The starting design is a 79-residue minibinder that lays its first strand and second helix against an SDR family NAD(P)-dependent oxidoreductase.

Target: MSTWFITGASRGLGLEIARAALRNGDTVVAAARNPLNLPDDLRQSDRVLGVTLDVTRIEDITAAVEMAVRHFGGIGVLVNNAGRGLLGALEEITDSETRSLFDLNVFGLINMTRAVLPVMRAAGAGKIVHIGSRGGFEGSPE

Starting design: DFIAVLSISFEGKSVRASLTFGGETYRFSARNLREALREARRIQPEVAARNEEPDRDALIFLLILIDILELEVAAEENQ

Here is the predicted structure of the unmutated complex.
Amino acid sequence: MSTWFITGASRGLGLEIARAALRNGDTVVAAARNPLNLPDDLRQSDRVLGVTLDVTRIEDITAAVEMAVRHFGGIGVLVNNAGRGLLGALEEITDSETRSLFDLNVFGLINMTRAVLPVMRAAGAGKIVHIGSRGGFEGSPE
Amino acid sequence: DFIAVLSISFEGKSVRASLTFGGETYRFSARNLREALREARRIQPEVAARNEEPDRDALIFLLILIDILELEVAAEENQ
Repeated sequence: MSTWFITGASRGLGLEIARAALRNGDTVVAAARNPLNLPDDLRQSDRVLGVTLDVTRIEDITAAVEMAVRHFGGIGVLVNNAGRGLLGALEEITDSETRSLFDLNVFGLINMTRAVLPVMRAAGAGKIVHIGSRGGFEGSPE
Repeated sequence: DFIAVLSISFEGKSVRASLTFGGETYRFSARNLREALREARRIQPEVAARNEEPDRDALIFLLILIDILELEVAAEENQ
């Protein structure tokens, strides 16, 4: 049994990964900006902990990792799945905020990984997966 | 429908990684963080040569991995 920490878990690939982990008998920390928007099957499961997380905010990352460790005892798998849309469009953005938006999303991935690595190191094992979104950009409703 | 996936597995001091994009998979195994950093840097030019949309995510993920490994190696040396 392993605990999966999944960012962007409320829909799309992140949600499907969360469901697959649950079918496999694992536990899930489902991280989203608003965990109340998680589908009912996740919100109602005693094997899921919903946490508020904006990956651009260090305090959110720290609090979410601490809650995950307190609730499930550790983190075996980290899935970084949030924020793909901005990465795919960054070279086309030419205003004064272009580099700032890119840096915030990249820092989110780095900071999330840096926060979880000590937990995995203490456990002697871990897996980290970074995912570029599939389908979210080609048909995004934004 | 191309997707970039970077997977990094840690077991003890050992590191295994795979980077998949554009139907290609790059893999390495390393016995420690410093060796992992060398392997990540070794594949960087090849990944960079294939850095096209939508495959830009793969190079970004590899650069993030290198940055994290550099920080972790530095932290380990300061213990």

The binder's A4, L6, I8, F10 and G12 form backbone hydrogen bonds with target G132, H130, I128, G126 and G124, respectively. Along the binder's helix, I60 meets target F102, F61 covers target H130 to G132, and I68 rests on target T113 and L117. Binder R56 and E72 form salt bridges with target E91 and R121. All structures and binding effects here are predictions, not measurements, and may be mistaken.

Each mutant is made from the current lead, initially the starting design, and all substitutions are in the binder.

Problem 1. How is the favourability of binding affected by D to W at position 1, I to L at 8 and D to Q at 67?

Solution. It is predicted to be about the same, so the lead stays. W1 removes a negative charge near target E138 but only grazes target G136. L8 keeps the backbone bond, and Q67, like the aspartate, just brushes target I110.

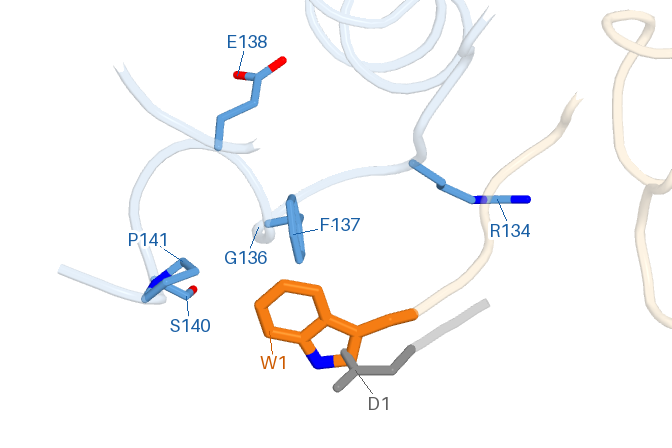
D to W at position 1 near target G136 and E138, with the old side chain gray, the new one orange and target residues blue. Dashes in these pictures mark polar contacts in a single prediction; the text follows the consensus of the predictions, so the two can differ.

Problem 2. Would L to F at position 71 with E to K at 72 bind better or worse than the current lead?

Solution. Worse, by prediction, and the mutant cannot be placed reliably. L71 lay against target R114, and E72 paired with target R121. A lysine facing that arginine plausibly turns attraction into repulsion.

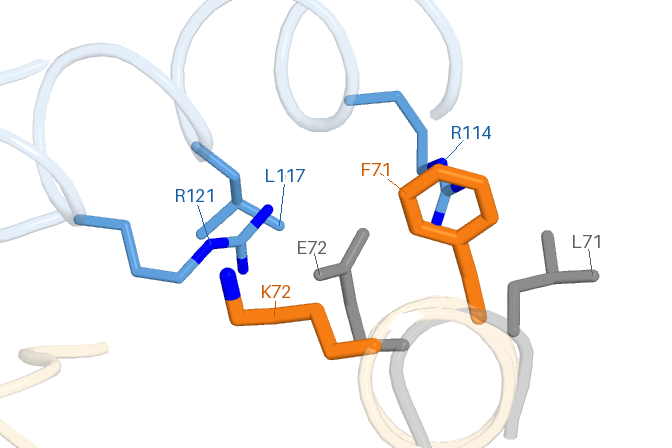
L to F at 71 and E to K at 72, overlaid on the earlier pose beside target R114, L117 and R121.

Problem 3. How does a mutant with I to G at position 8 and L to K at 71 compare with the current lead?

Solution. It probably underperforms, and its placement is uncertain. Glycine may loosen the strand where I8 bonded to target I128, while lysine would bring positive charge toward target R114. Either could be responsible.

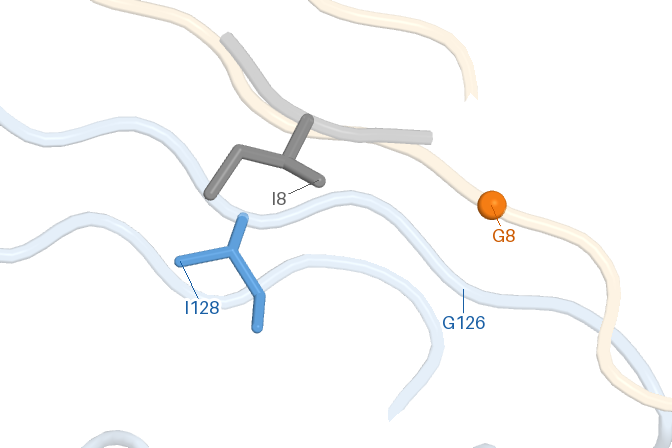
I to G at 8, overlaid on the earlier pose beside target G126 and I128.

Problem 4. Is affinity lost or gained with L to F at position 6 and I to L at 60?

Solution. Neither is predicted, and the lead stands. F6 keeps leucine's backbone bond and packing with target H130. L60 leaves target F102 for L87 and L90, apparently an even exchange of hydrophobic partners.

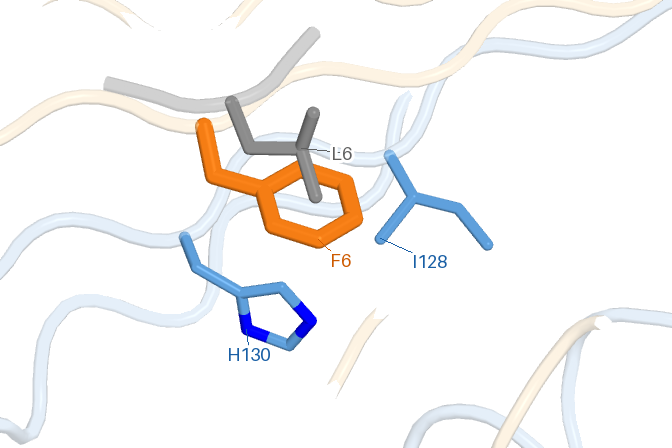
L to F at 6, with target I128 and H130.

Problem 5. What is the binding outcome of L to M at position 6 and D to L at 57?

Solution. Predicted binding is greatly improved, and this becomes the current lead. D57 scarcely reached target L87 and G132, whereas L57 nestles against target A82, L86, L90 and G132. Burying a carboxylate is costly, so leucine in this nonpolar patch is the likelier cause, though it is not tested alone. M6 keeps the contacts with target H130, and binder F10 adds packing with target M120, A125 and G126.

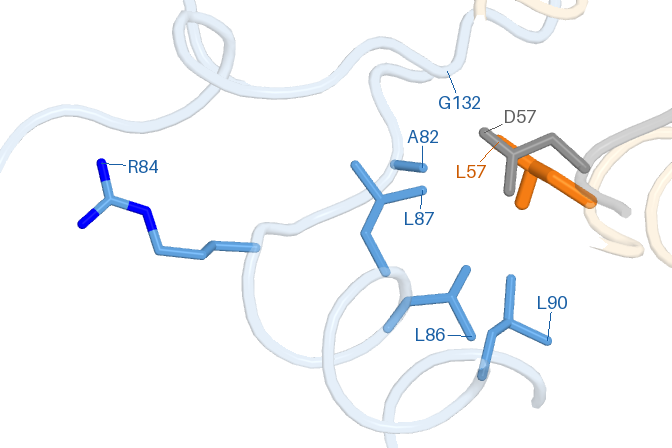
D to L at 57, with target A82, L86, L87, L90 and G132.

Problem 6. True or false: D to L at position 55 with D to G at 67 would impair recognition of the target?

Solution. True, as modelled. Position 55 has no lasting target contact either way, and G67 loses a faint touch on target I110. The pose shifts, and binder L57 loses target A82 and L86. Glycine may destabilise the helix.

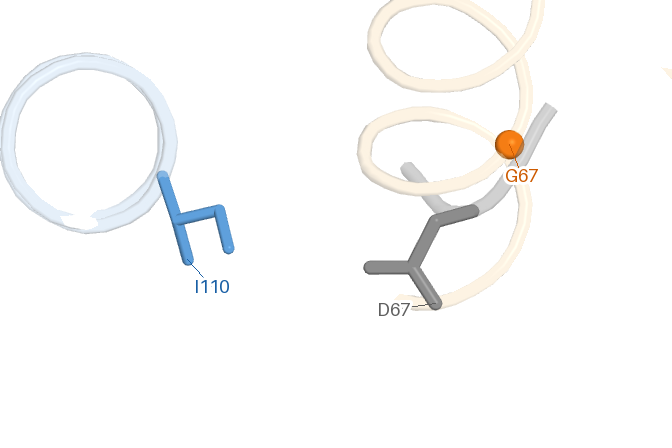
D to G at 67, with target I110.

Problem 7. How do S to I at position 7 and V to I at 73 affect the favourability of binding?

Solution. It is predicted to rise, and both substitutions carry forward. S7 only skimmed the target strand, but I7 sits against target V129. Isoleucine favours strands and offers more nonpolar surface, which probably matters more than the change at 73, where neither residue steadily contacts the target.

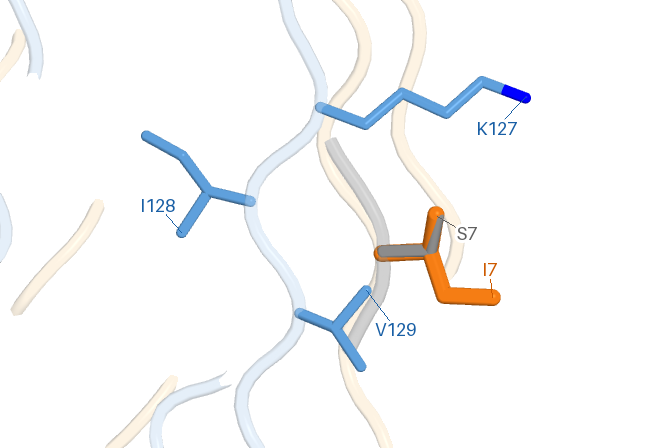
S to I at 7, with target K127, I128 and V129.

Problem 8. Would M to F at position 6 with R to K at 56 bind better or worse?

Solution. Worse than the current lead, by prediction. F6 retains the contacts with target H130. R56 by now only brushes target L90 and I93, and K56 brushes just L90. Binder E53 gains a salt bridge with target R134 but approaches the like-charged target E91. These mixed changes give no clear explanation.

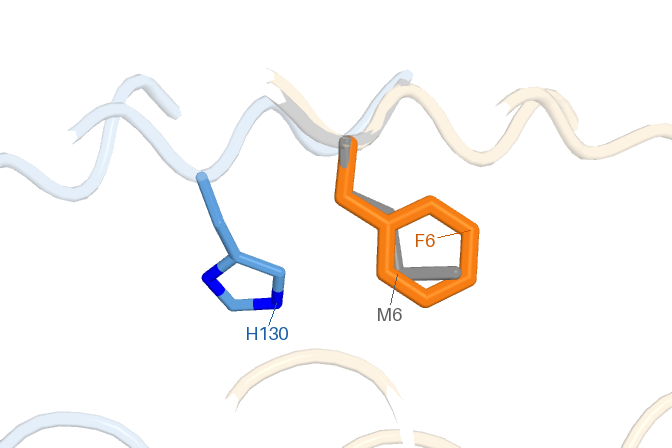
M to F at 6, with target H130.

Problem 9. How does the binder fare with I to L at position 7 and L to V at 57?

Solution. It probably underperforms the current lead by a wide margin. L7 still lies against target V129, but V57 hardly reaches target L90 and G132, where leucine packed. Hydrophobicity alone seems insufficient at 57, and length appears to matter too.

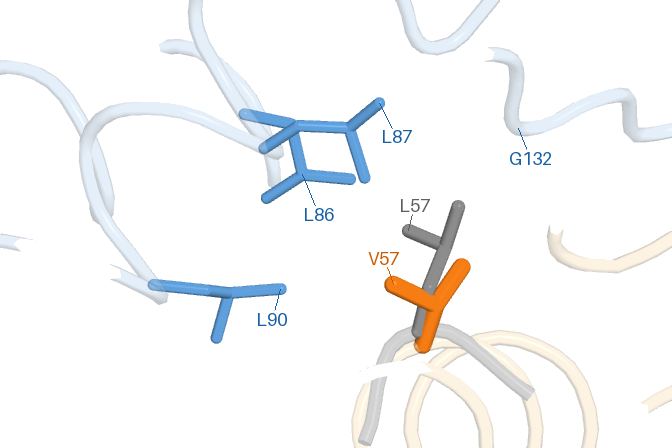
L to V at 57, with target L86, L87, L90 and G132.

Problem 10. Does the binder lose or gain affinity with I to S at position 3, A to F at 4 and R to I at 56?

Solution. It loses a great deal of predicted affinity. S3 gives up isoleucine's backbone bond to target G132 and packing on target R134. F4 now presses on G132 while binder L57 loses it, suggesting crowding. I56 lacks even the arginine's light contacts.

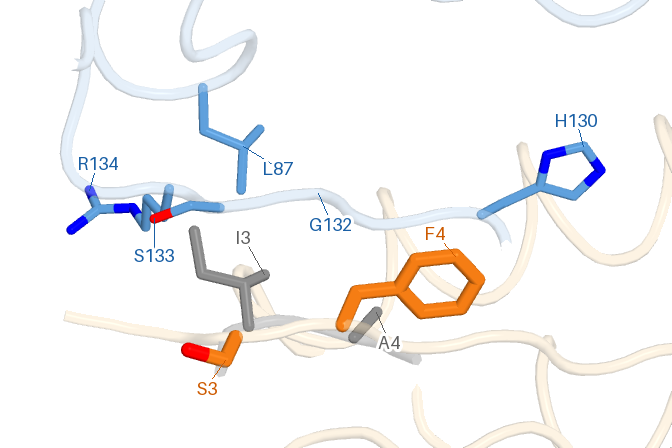
A to F at 4 and I to S at 3, with target G132, S133 and R134.

Problem 11. What binding outcome follows from R to N at position 56 and F to M at 61?

Solution. Computed binding is severely impaired. M61 still meets target H130 and I131, but N56 makes no stable contact and binder L57 slips off target L90. The rigid ring may fill this space better, though the contacts do not fully explain so large a drop.

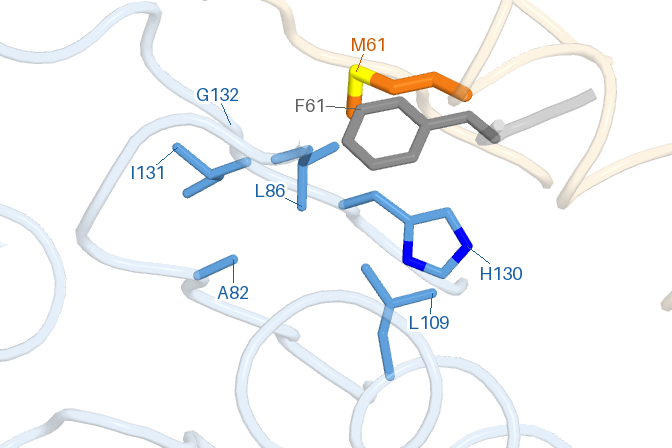
F to M at 61, with target L86, H130 and I131.

Problem 12. True or false: F to Y at position 2 with G to L at 12 would improve recognition?

Solution. False; predicted recognition is much poorer. In the current lead, F2 tucks against target L13 and I131, whereas Y2 only grazes target G132 and S133, perhaps because its hydroxyl suits that nonpolar site poorly. L12 keeps the bond to target G124 but may strain a loop suited to glycine.

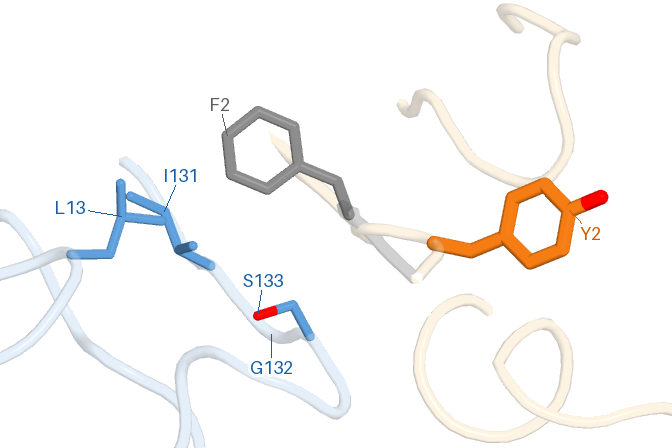
F to Y at 2, with target L13, I131, G132 and S133.

Problem 13. How does the favourability of binding respond to E to D at position 53, L to F at 71 and E to D at 72?

Solution. It is essentially unaffected in the prediction, so none is kept. F71 adds target L117 to its contact with R114, while D72 lets go of L117 but keeps the salt bridge to target R121. D53 loses only a marginal contact. This points to lysine as the likelier trouble in Problem 2.

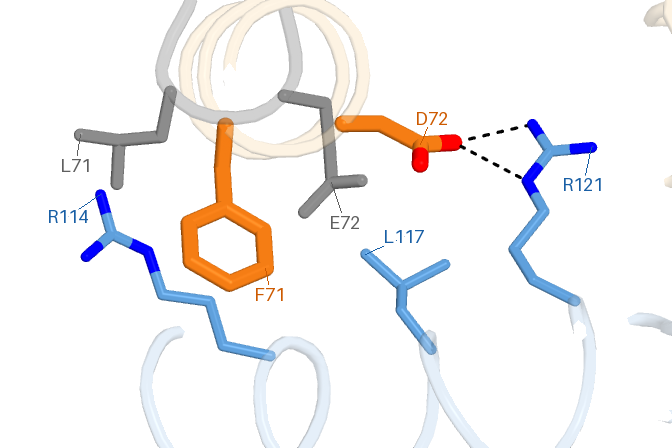
E to D at 72 and L to F at 71, with target R114, L117 and R121.

Problem 14. Would a mutant with M to Q at position 6, G to W at 12 and L to W at 57 bind the target better or worse than the current lead?

Solution. Far worse, by prediction, with no dependable bound structure. Tryptophan may overfill the space L57 occupied by target L90 and G132. Polar glutamine against target H130, or bulk in the loop beside target G124, could also contribute.

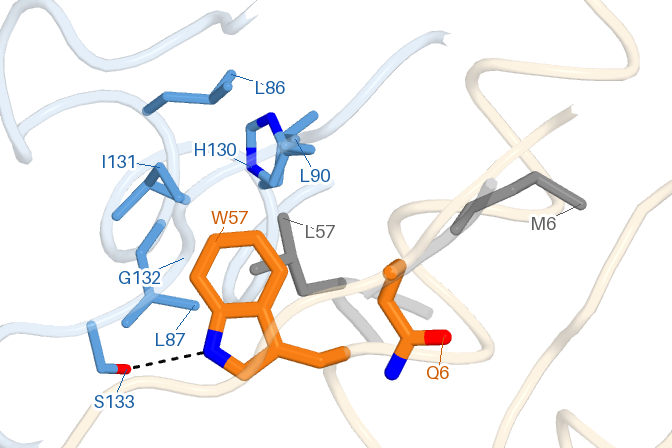
L to W at 57 and M to Q at 6, with target L90, H130 and G132.

Problem 15. How does a mutant with M to L at position 6, I to V at 68 and L to F at 71 compare with the current lead?

Solution. It probably outperforms it, and becomes the new lead. L6 holds target H130 as methionine did. V68 releases target T113 but keeps L117, F71 spans target R114 and L117, and binder I64 gains target H130. Since F71 brought no gain in earlier combinations, the smaller valine may help accommodate its ring, but no substitution is isolated.

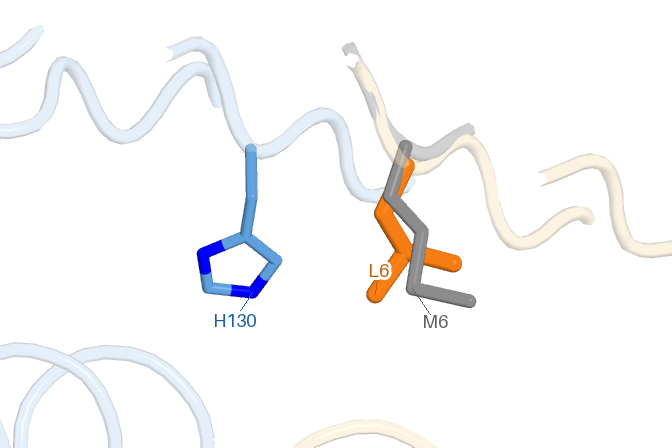
M to L at 6, with target H130.

Problem 16. Is affinity lost or gained with F to M at position 2 and F to L at 61?

Solution. A large loss is predicted. M2 gains a backbone bond to target R134 but abandons target L13 and I131. L61 moves from target H130 and I131 to L86, and binder I3 loses its bond to target G132. The two rings may together secure this end of the target strand.

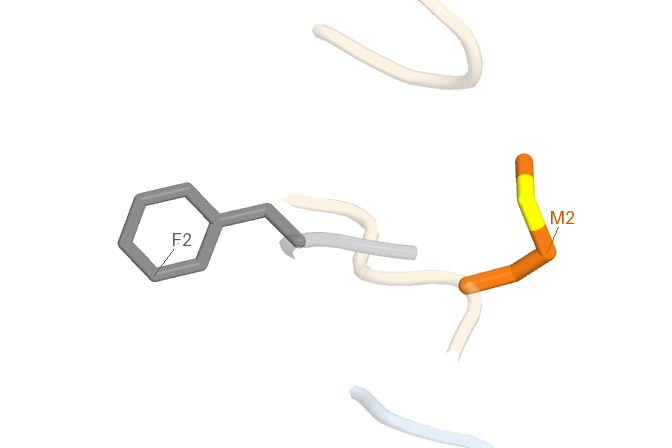
F to M at 2, with the old binder overlaid on the new pose and no target residue near enough to draw.

Problem 17. What happens to binding with S to D at position 9 and I to F at 64?

Solution. Modelled binding is strongly impaired. I64 fitted among target L109, I110 and H130, whereas F64 rests on target T113 and the pose shifts, suggesting that the ring is too bulky. Position 9 makes only glancing contacts either way, although aspartate generally suits strands poorly.

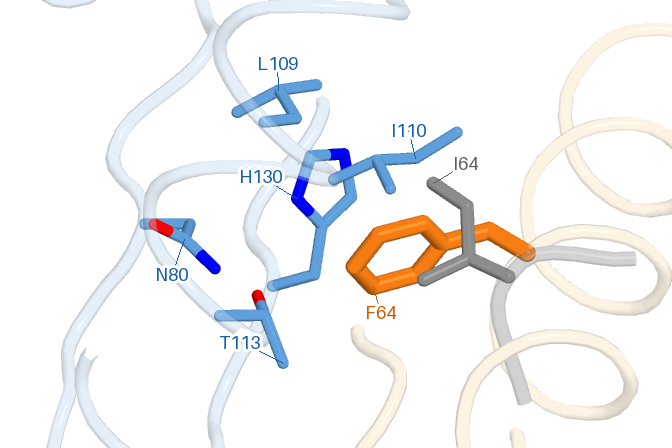
I to F at 64, with target L109, I110, T113 and H130.

Problem 18. True or false: I to L at position 60, D to N at 67 and V to I at 68 would impair recognition?

Solution. True, according to the prediction. In the current lead, D67 forms a salt bridge with target R114, which N67 reduces to a hydrogen bond. L60 adds target L86, I68 trades target L117 for T113, and binder I64 loses target H130. The lost charge may matter now, unlike in Problem 1, where that bridge was absent.

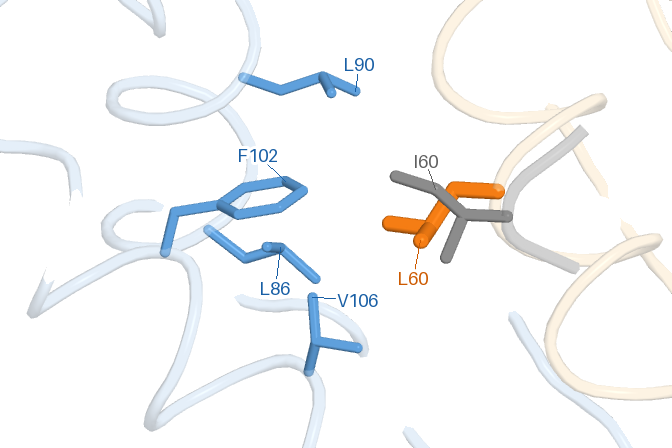
I to L at 60, with target L86, F102 and V106.

Problem 19. How is the favourability of binding affected by I to S at position 7 and D to F at 67?

Solution. It is predicted to fall. S7 merely skims target K127 and V129, where isoleucine packed, consistent with Problem 7. F67 exchanges the salt bridge to target R114 for packing on target I110, which apparently does not cover the losses.

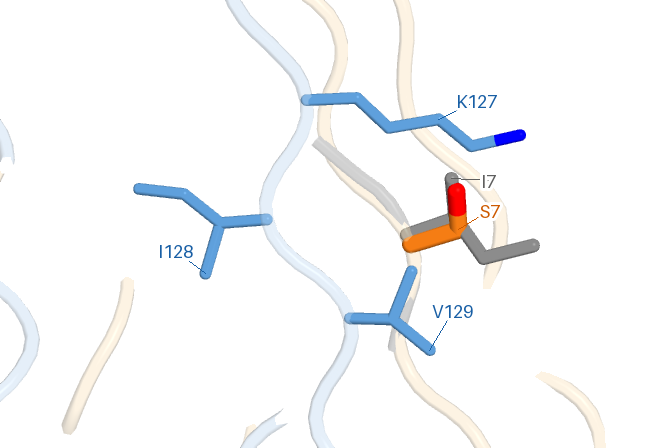
I to S at 7, with target K127, I128 and V129.

The best design overall is the mutant from Problem 15, predicted to bind far better than the start and with a confidently modelled interface. Its net substitutions are S to I at position 7, D to L at 57, I to V at 68, L to F at 71 and V to I at 73.

Final design: DFIAVLIISFEGKSVRASLTFGGETYRFSARNLREALREARRIQPEVAARNEEPDRLALIFLLILIDVLEFEIAAEENQ

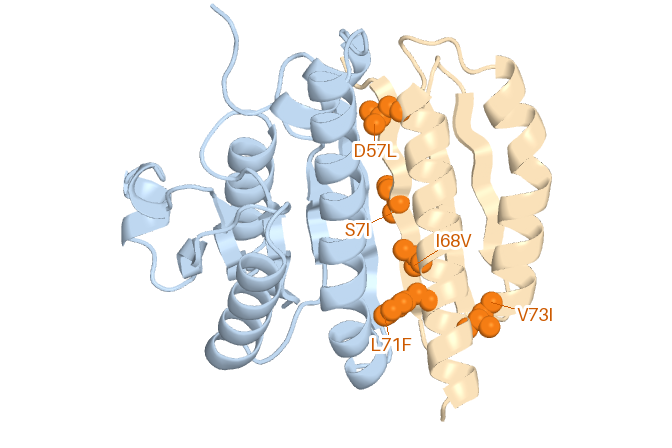
The final complex, with the target pale blue, the binder pale orange and side chains that differ from the start as orange spheres.

The predictions favour a binder strand that pairs with the target backbone from G124 to G132. Its side chains are best kept nonpolar: isoleucine at 3 and 7, leucine or methionine at 6 against target H130, and phenylalanine at 10 against target L117. Just before the strand, phenylalanine at 2 covers target L13 and I131.

On the helix, they favour hydrophobic residues of the right size: leucine at 57 by target L90 and G132, isoleucine at 60 by target F102, phenylalanine at 61 over target H130 and I131, and isoleucine at 64 by target L109 and I110. Binder V68 and F71 share target L117, while acidic residues at 67 and 72 pair with target R114 and R121.

Because substitutions always come in groups, the things to avoid are inferences. The predictions disfavour a charged, shorter or much larger residue at 57, a ring at 4 or 64, lysine near the target's arginines, glycine within the strand or helix, and replacement of binder F2, G12, R56 or F61.